# A nanobody against a ribosomal subunit interface protein

The target is a ribosomal subunit interface protein from unclassified Candidatus Peregrinibacteria, possibly a single domain of it.

Target sequence: MLVHTHVTNLTAPEKEQFESYLEKKLDRIRVFIEAHYPDKDTVKMDVHIQKHNKHTAFEFEYVLHLPRVHQPLVTSETKHTITEPMDSATEKMEGRLRRHFKKLTRE

Starting nanobody, numbered sequentially along the chain: QVQLQESGGGLVQPGGSLRLSCAASGSSFIFDEMGWYRQDPGKGRELVALITDGGNGGYAGSVKGRFTISRDNAKNTVYLEMSSLKPEDTAVYYCNAVLIDEFGQEDLFWGQGTQVTVSS

Modelled complex:
């Protein structure tokens, strides 16, 4: 899985926290991808995090591009901490992946 | 009335091996996904491995190359073969099974857990 990360308006400590936590979440998503794409099919993930200074909110988004799929799978959450939206968006992505792969196995 | 029953946990020395089993009862379904999670006290559950109904597995980076997930659809059973065990593998291991219905709704089933302890 190829990952490209887009960070907007984070301080250096916030970016370090985000990147460290992101590796744990990406590892979890890679488990799902590995199970369904056991060969070396290219899967691309664009990751976005943006801090909104008014009310101190962190918007986190996954944009997952699967081989031969026209529309990417997108999950997004906004919370007042860095890690909460990452947890929530990851859970949503896992559910989206399960539903997507179920459709692929049906003829 | 689906029930998952784990077995094969125990105490093992570092570098040792264990084989976990989880048998599903109360269902004739082939689950869309089966898997293993683990949990230390006071922490969340960590995904260890999952396997599709087609038999393809995925592994967490911390266990890749040491653990092997497999399933027997005829027995409705999933296995986790663990080798080169380390103290950090010490946890309660939970079996998970997922059934996705015709409406896309996920039904998740969990076992009671089996303790794995890696210590000299």
């Amino acid at each position: 899985m190829l990952v490209h990360t887009h960070v907007t308006n984070l301080t250096a400590p916030e970016k370090e926290q985000f990147e460290s936590y992101l590796e744990k979440k990406l590892d979890r998503i890679r488990v799902f991808i590995e199970a369904h794409y056991p060969d070396k099919d290219t899967v691309k993930m664009d990751v976005h995090i943006q801090k909104h200074n008014k009310h101190t909110a962190f918007e986190f988004e996954y944009v997952l591009h699967l081989p031969r799929v026209h529309q990417p799978l997108v999950t997004s959450e906004t919370k007042h901490t860095i890690t909460e939206p990452m947890d929530s968006a990851t859970e949503k992505m896992e559910g989206r992946l399960r539903r997507h792969f179920k459709k692929l196995t049906r003829e | 009335q689906v029930q998952l029953q784990e077995s094969g946990g125990g105490l093992v020395q570092p570098g040792g091996s264990l084989r976990l089993s989880c048998a599903a009862s109360g269902s004739s379904f082939i689950f869309d996904e089966m898997g293993w999670y683990r949990q230390d006290p006071g922490k969340g559950r960590e995904l260890v491995a999952l396997i599709t109904d087609g038999g393809n597995g995925g592994y967490a980076g911390s266990v890749k190359g040491r653990f092997t997930i497999s399933r027997d659809n005829a027995k409705n059973t999933v296995y986790l073969e663990m080798s080169s065990l380390k103290p950090e593998d010490t946890a309660v291991y939970y079996c998970n099974a997922v059934l996705i219905d015709e409406f896309g709704q996920e039904d998740l089933f969990w076992g009671q857990g089996t303790q794995v302890t890696v210590s000299s």

All structures and outcomes here come from computer prediction rather than experiment.

## The contacts around target K102 and F32

The first trial combines D32Y, L50M and I100H. In the starting binder, the initial baseline, D32 forms a salt bridge with target K102, L50 rests on target V31, F32 and A35, and I100 lies against target R98 and K102. With these mutations, binding is expected to fall sharply. The model cannot place the variant reliably, and no single mutation can be blamed.

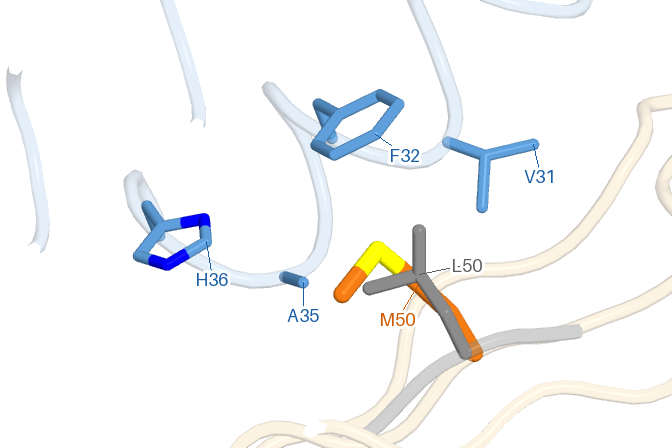
L50M beside target V31, F32, A35 and H36, with the old side chain gray, the new one orange and target residues blue. In every panel, a dashed line is a polar contact in that particular model; a bond that most other predictions lack is treated as absent in the text.

Next come D32T, N56D and G104Q, which replace the salt-bridging aspartate and two residues that graze target A35 and R99. Predicted binding deteriorates. Binder T32 still touches target K102 but cannot pair with its charge. Binder D56 settles on target A35 while L50 and T52 lose it, so either change may contribute.

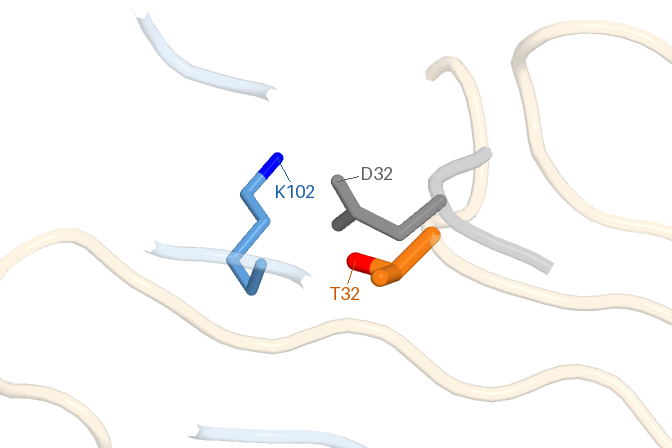
D32T beside target K102.

I100V shortens the side chain lying against target R98 and K102. The variant is predicted to preserve affinity, and the baseline stands. Valine keeps both contacts and adds a backbone hydrogen bond with target K102, suggesting that the extra carbon of isoleucine is dispensable.

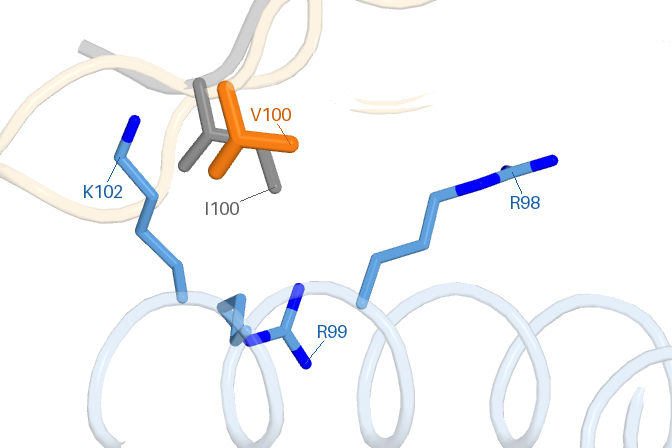
I100V beside target R98, R99 and K102.

D32Y, L50N and G58M alter the partner of target K102, the leucine on the hydrophobic patch, and a glycine that skims target V31, E34 and A35. This binder is predicted to underperform the baseline badly. No dependable pose emerges. A polar amide on a nonpolar surface and crowding at the former glycine are both plausible causes.

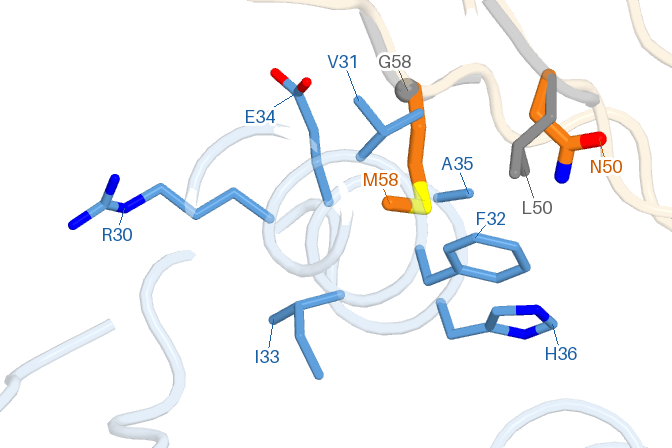
L50N and G58M, overlaid on the baseline pose, near target residues R30 to H36.

L50E changes only the leucine covering target V31, F32 and A35. It likely makes the binder far looser, and the model finds no convincing complex. Burying a carboxylate against these nonpolar side chains would strip away its water with little in return.

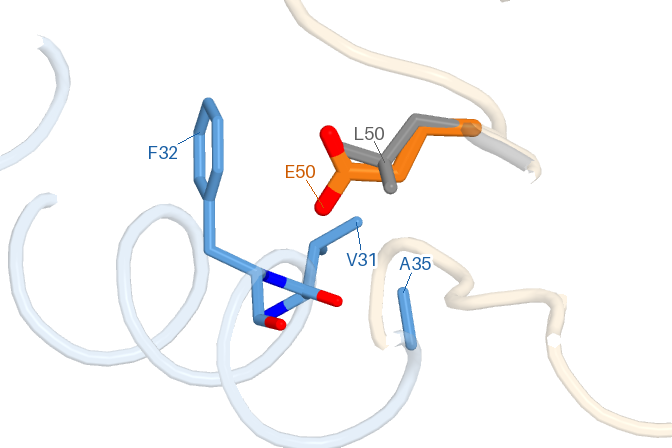
L50E, overlaid on the baseline pose, beside target V31, F32 and A35.

## CDR2 and the loops facing target R98

D53I replaces a CDR2 aspartate that has no stable contact with the target. Binding is expected to increase, and this variant becomes the baseline. The isoleucine makes no stable contact either, so the contacts leave the gain unexplained.

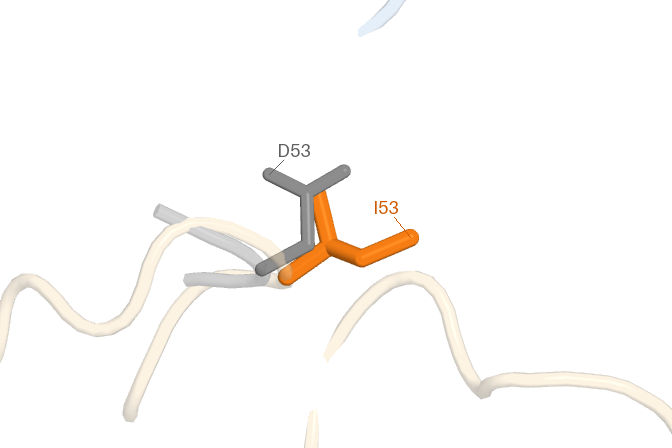
D53I, with no target residue close enough to be drawn.

E33T, T52N and G104L are tried together. Binder E33 forms a salt bridge with target R98, T52 sits on target A35 and H36, and G104 brushes target R99. Predicted binding holds steady, and the mutations are not kept. The bridge disappears, but binder N52 hydrogen-bonds to the backbone of target A35, and L104 lies along target R99, K102 and K103. These gains may offset the loss.

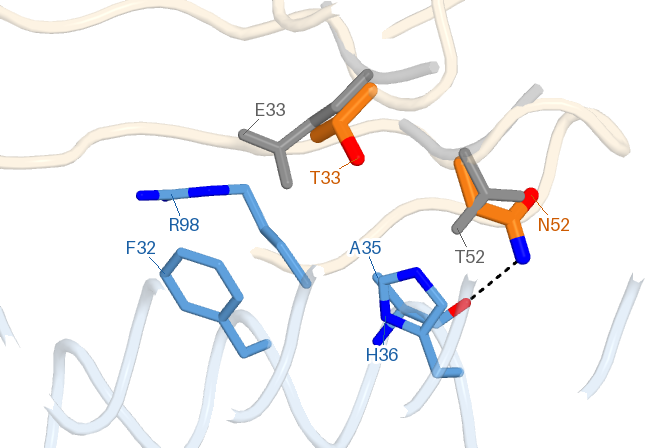
T52N and E33T near target F32, A35, H36 and R98.

The next trial joins T52S, L99E and L108K. Binder T52 contacts target A35 and H36, L99 has no consistent partner, and L108 only grazes target R98. The combination is predicted to enhance affinity, and all three enter the baseline. Binder S52 hydrogen-bonds to the backbone of target A35, and E99 forms a salt bridge with target K102. These bonds may outweigh the repulsion between binder K108 and target R98, though the effects are not separated.

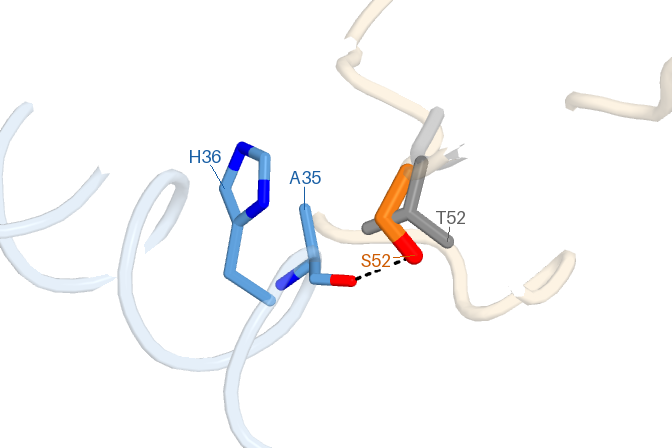
T52S beside target A35 and H36.

## The basic face from target R98 to K102

D32Y, G57K and E106Y replace the acids paired with target K102 and R98, along with a glycine at the edge of target E34 and A35. The binder is predicted to underperform the baseline. Its Y32 finds no lasting partner, K57 stays peripheral, and Y106 contacts target G95 instead. Both salt bridges go, as does the one from binder E99, which probably leaves this basic face poorly matched.

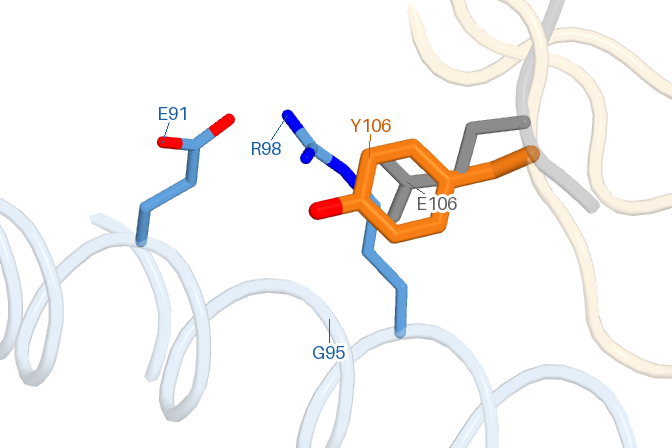
E106Y near target E91, G95 and R98.

D32I, E33D and G57A follow. Binder D32 pairs with target K102, E33 bonds to target H36 and R98, and G57 skims target E34 and A35. The mutations likely make a tighter binder, and all are carried forward. Binder I32 rests on target F101 and K102, D33 keeps both bonds, and A57 remains marginal. Binder L50 shifts from target V31 toward A35 and H36. Nonpolar contact with target F101 may more than repay the lost salt bridge, especially as binder E99 still pairs with that lysine.

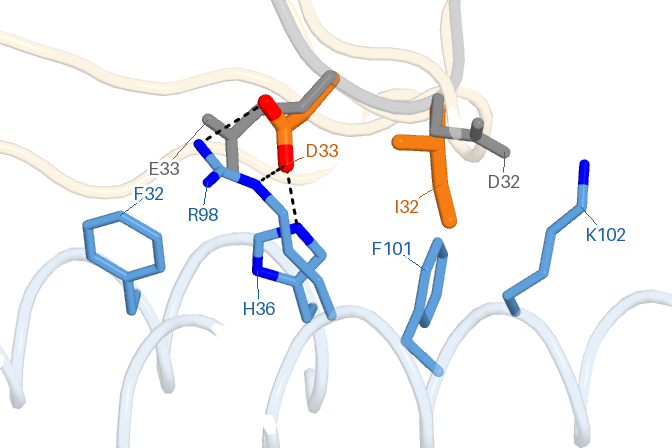
E33D and D32I near target F32, H36, R98, F101 and K102.

I32D, A57M and I100D change the isoleucine on target F101 and K102, the alanine near target E34 and A35, and the isoleucine across target R98, R99 and K102. Binding is expected to decrease. Binder D32 regains its salt bridge, but positions 32, 52 and 53 all lose target F101. Binder M57 hardly engages, and D100 forms no salt bridge despite its basic neighbors. Extra negative charge seems a poor exchange for this packing.

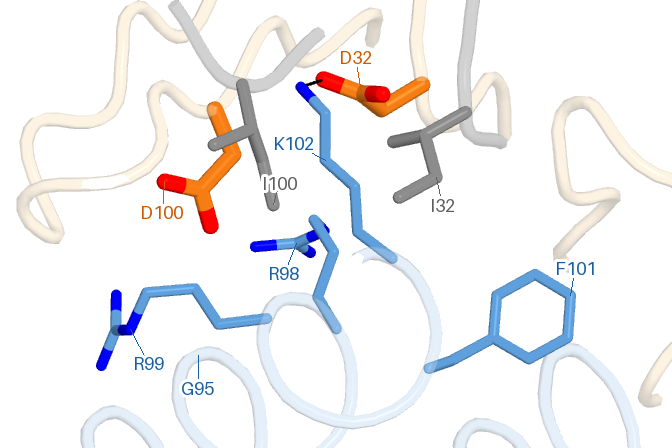
I100D and I32D near target G95, R98, R99, F101 and K102.

I32T, G58P and V98R alter the isoleucine on target F101 and K102, the glycine beside target V31, E34 and A35, and the valine against target R98. Predicted binding deteriorates severely, with no trustworthy pose. Threonine offers less nonpolar surface, proline constrains the backbone, and the new arginine would face a like charge. Any of these could be responsible.

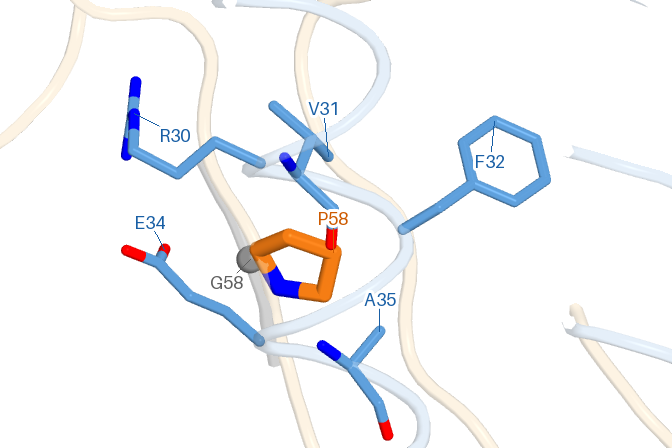
G58P, overlaid on the baseline pose, near target R30, V31, F32, E34 and A35.

## The surface around target H36 and F101

L50F enlarges the binder residue lying on target F32, A35 and H36. It is predicted to lower affinity greatly. The ring retains only target F32, while binder N56 loses target P38 and Y59 loses its backbone hydrogen bond with target R30. Although hydrophobic, phenylalanine appears too bulky here and may displace the surrounding loop.

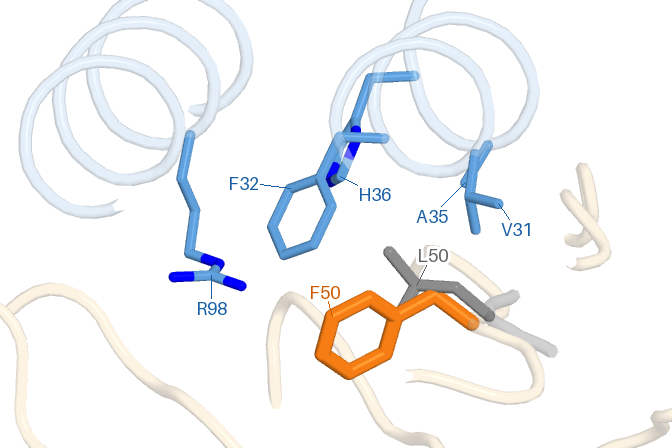
L50F near target V31, F32, A35, H36 and R98.

I53T, G58Q and V98A come next. In this baseline, binder I53 touches target F101, G58 skims target V31, E34 and A35, and V98 meets target R98. The variant is predicted to fall far short of the baseline and cannot be placed with confidence. Two nonpolar side chains shrink while a glycine gains bulk, and their contributions remain entangled.

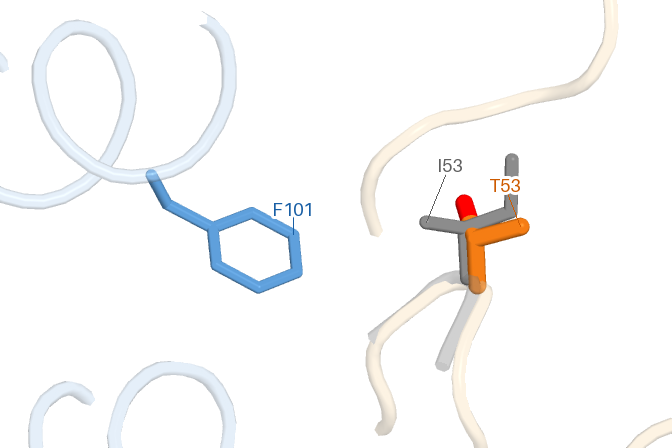
I53T, overlaid on the baseline pose, beside target F101.

G54E adds an acidic side chain where the binder just reaches target F101. It likely leaves the binder neither tighter nor looser, so the baseline remains. The glutamate lies against target F101 and T105, while binder I100 loses target R98 and R99. The two changes may cancel.

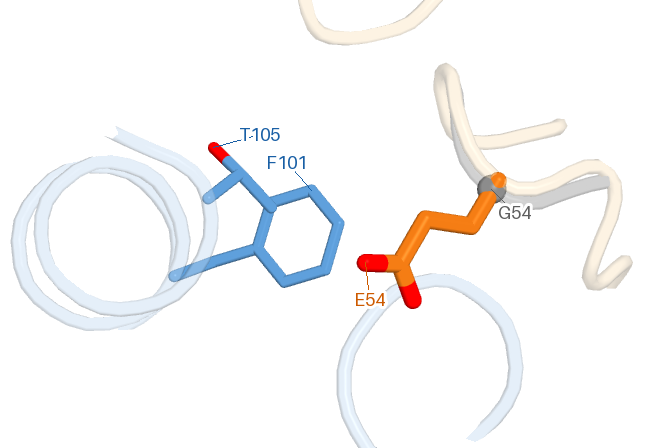
G54E beside target F101 and T105.

D33Y replaces the aspartate that hydrogen-bonds to target H36 and forms a salt bridge with target R98. Binding is expected to drop steeply. Tyrosine keeps the hydrogen bond and touches both residues, but the bridge is gone. Because threonine was tolerated here in an earlier combination, the bulk of the ring probably matters as well as the missing charge.

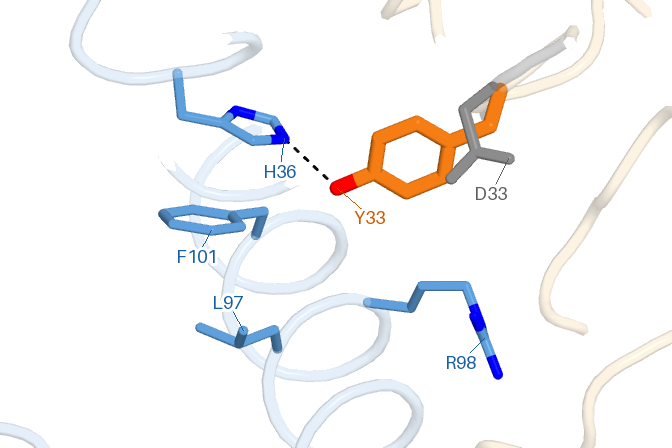
D33Y near target H36, L97, R98 and F101.

L50V, G54S and Y59V change the leucine on target F32, A35 and H36, the glycine near target F101, and the tyrosine with a backbone hydrogen bond to target R30. Predicted binding is unchanged, and the baseline stays. Binder V50 covers target V31, F32 and A35, while S54 and V59 make only glancing contact. The hydrogen bond is lost, as is the salt bridge from binder K64 to target E34. A compact aliphatic residue apparently suffices at position 50, at least in this combination.

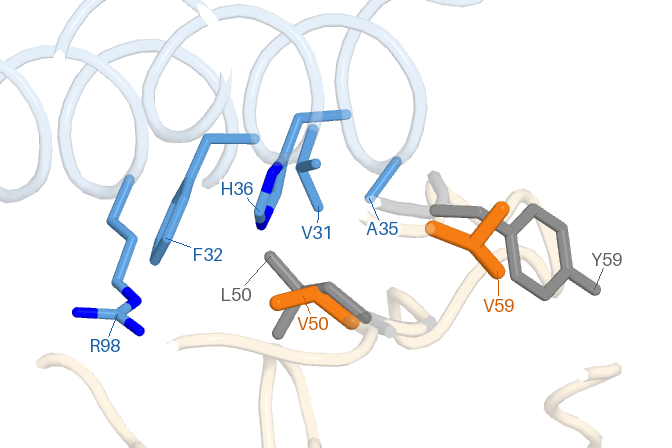
L50V and Y59V, with target V31, F32, A35, H36 and R98.

D33E lengthens the acid bonded to target H36 and R98. It is predicted to preserve affinity and is not adopted. Glutamate keeps both bonds, so either acid seems to serve. Binder I32 loses target F101 and L50 loses target A35 and H36, just as with D33Y, so those shifts alone cannot explain the tyrosine result.

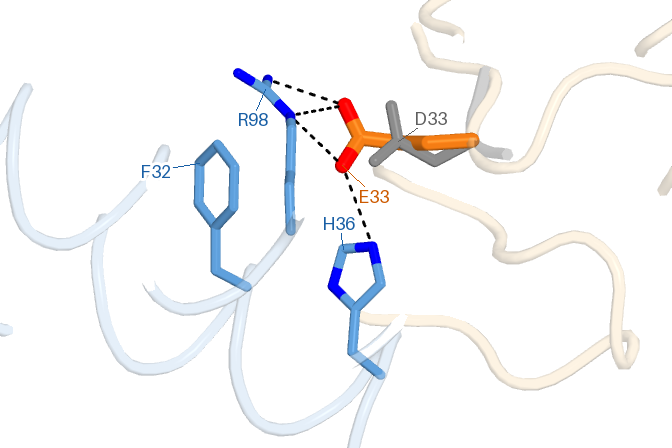
D33E near target F32, H36 and R98.

D33Q, N56H and V98Y replace that same acid, the asparagine on target A35 and P38, and the valine against target R98. This binder is predicted to underperform the baseline. Its Q33 still hydrogen-bonds to target H36, and H56 and Y98 keep their predecessors' partners. The missing salt bridge to target R98 is a plausible cause, though the two larger side chains may share the cost.

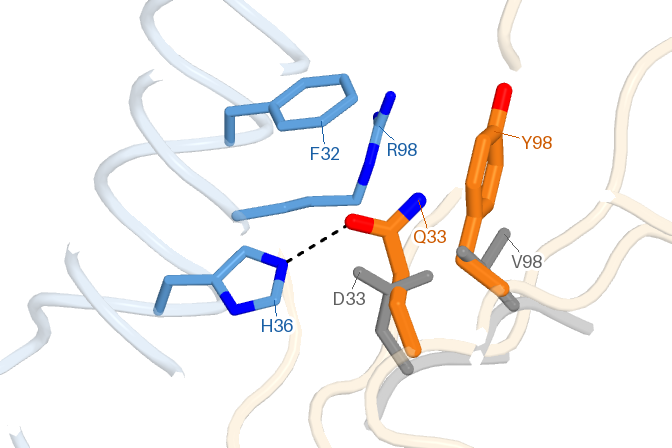
D33Q and V98Y near target F32, H36 and R98.

## What the target asks of a binder

The best design carries D32I, E33D, T52S, D53I, G57A, L99E and L108K. It has a confidently modelled interface and is predicted to bind far better than the starting nanobody.

Final sequence: QVQLQESGGGLVQPGGSLRLSCAASGSSFIFIDMGWYRQDPGKGRELVALISIGGNAGYAGSVKGRFTISRDNAKNTVYLEMSSLKPEDTAVYYCNAVEIDEFGQEDKFWGQGTQVTVSS

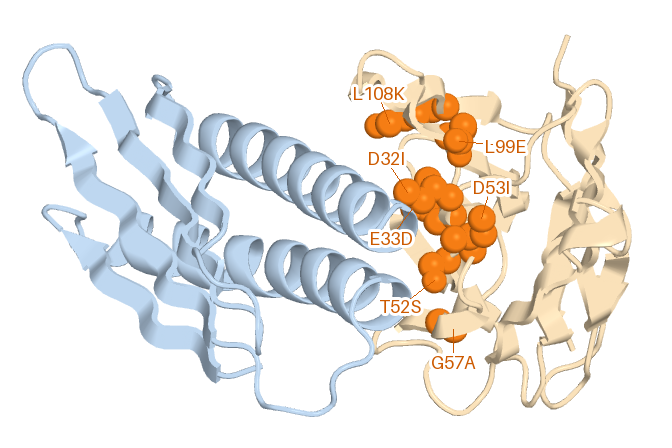
The whole final complex, with the target pale blue, the binder pale orange and side chains that differ from the start as orange spheres.

The predictions favor compact nonpolar side chains on the helical surface spanning target V31 to H36. Binder position 50 suits leucine, or valine in the one combination tried, whereas glutamate and phenylalanine are each very costly. Framework L47 extends this patch, and a small polar residue at binder position 52 can hydrogen-bond to the backbone of target A35. Isoleucines at binder positions 32 and 53 cover target F101, although the gain from D53I appears before that contact does.

Around target R98 and K102, the predictions favor well-placed acids alongside aliphatic packing. Aspartate or glutamate at binder position 33 links target H36 and R98, while binder E99 and E106 pair with target K102 and R98, respectively. Isoleucine or valine at binder position 100 lies along these long basic side chains.

Beyond charge at binder position 50, the clearest thing to avoid is an aromatic ring at position 50 or 33. Binder G58 and V98 are also best left alone, and tyrosine avoided at position 32: every variant with such a change is predicted to bind worse, although each also carries other mutations.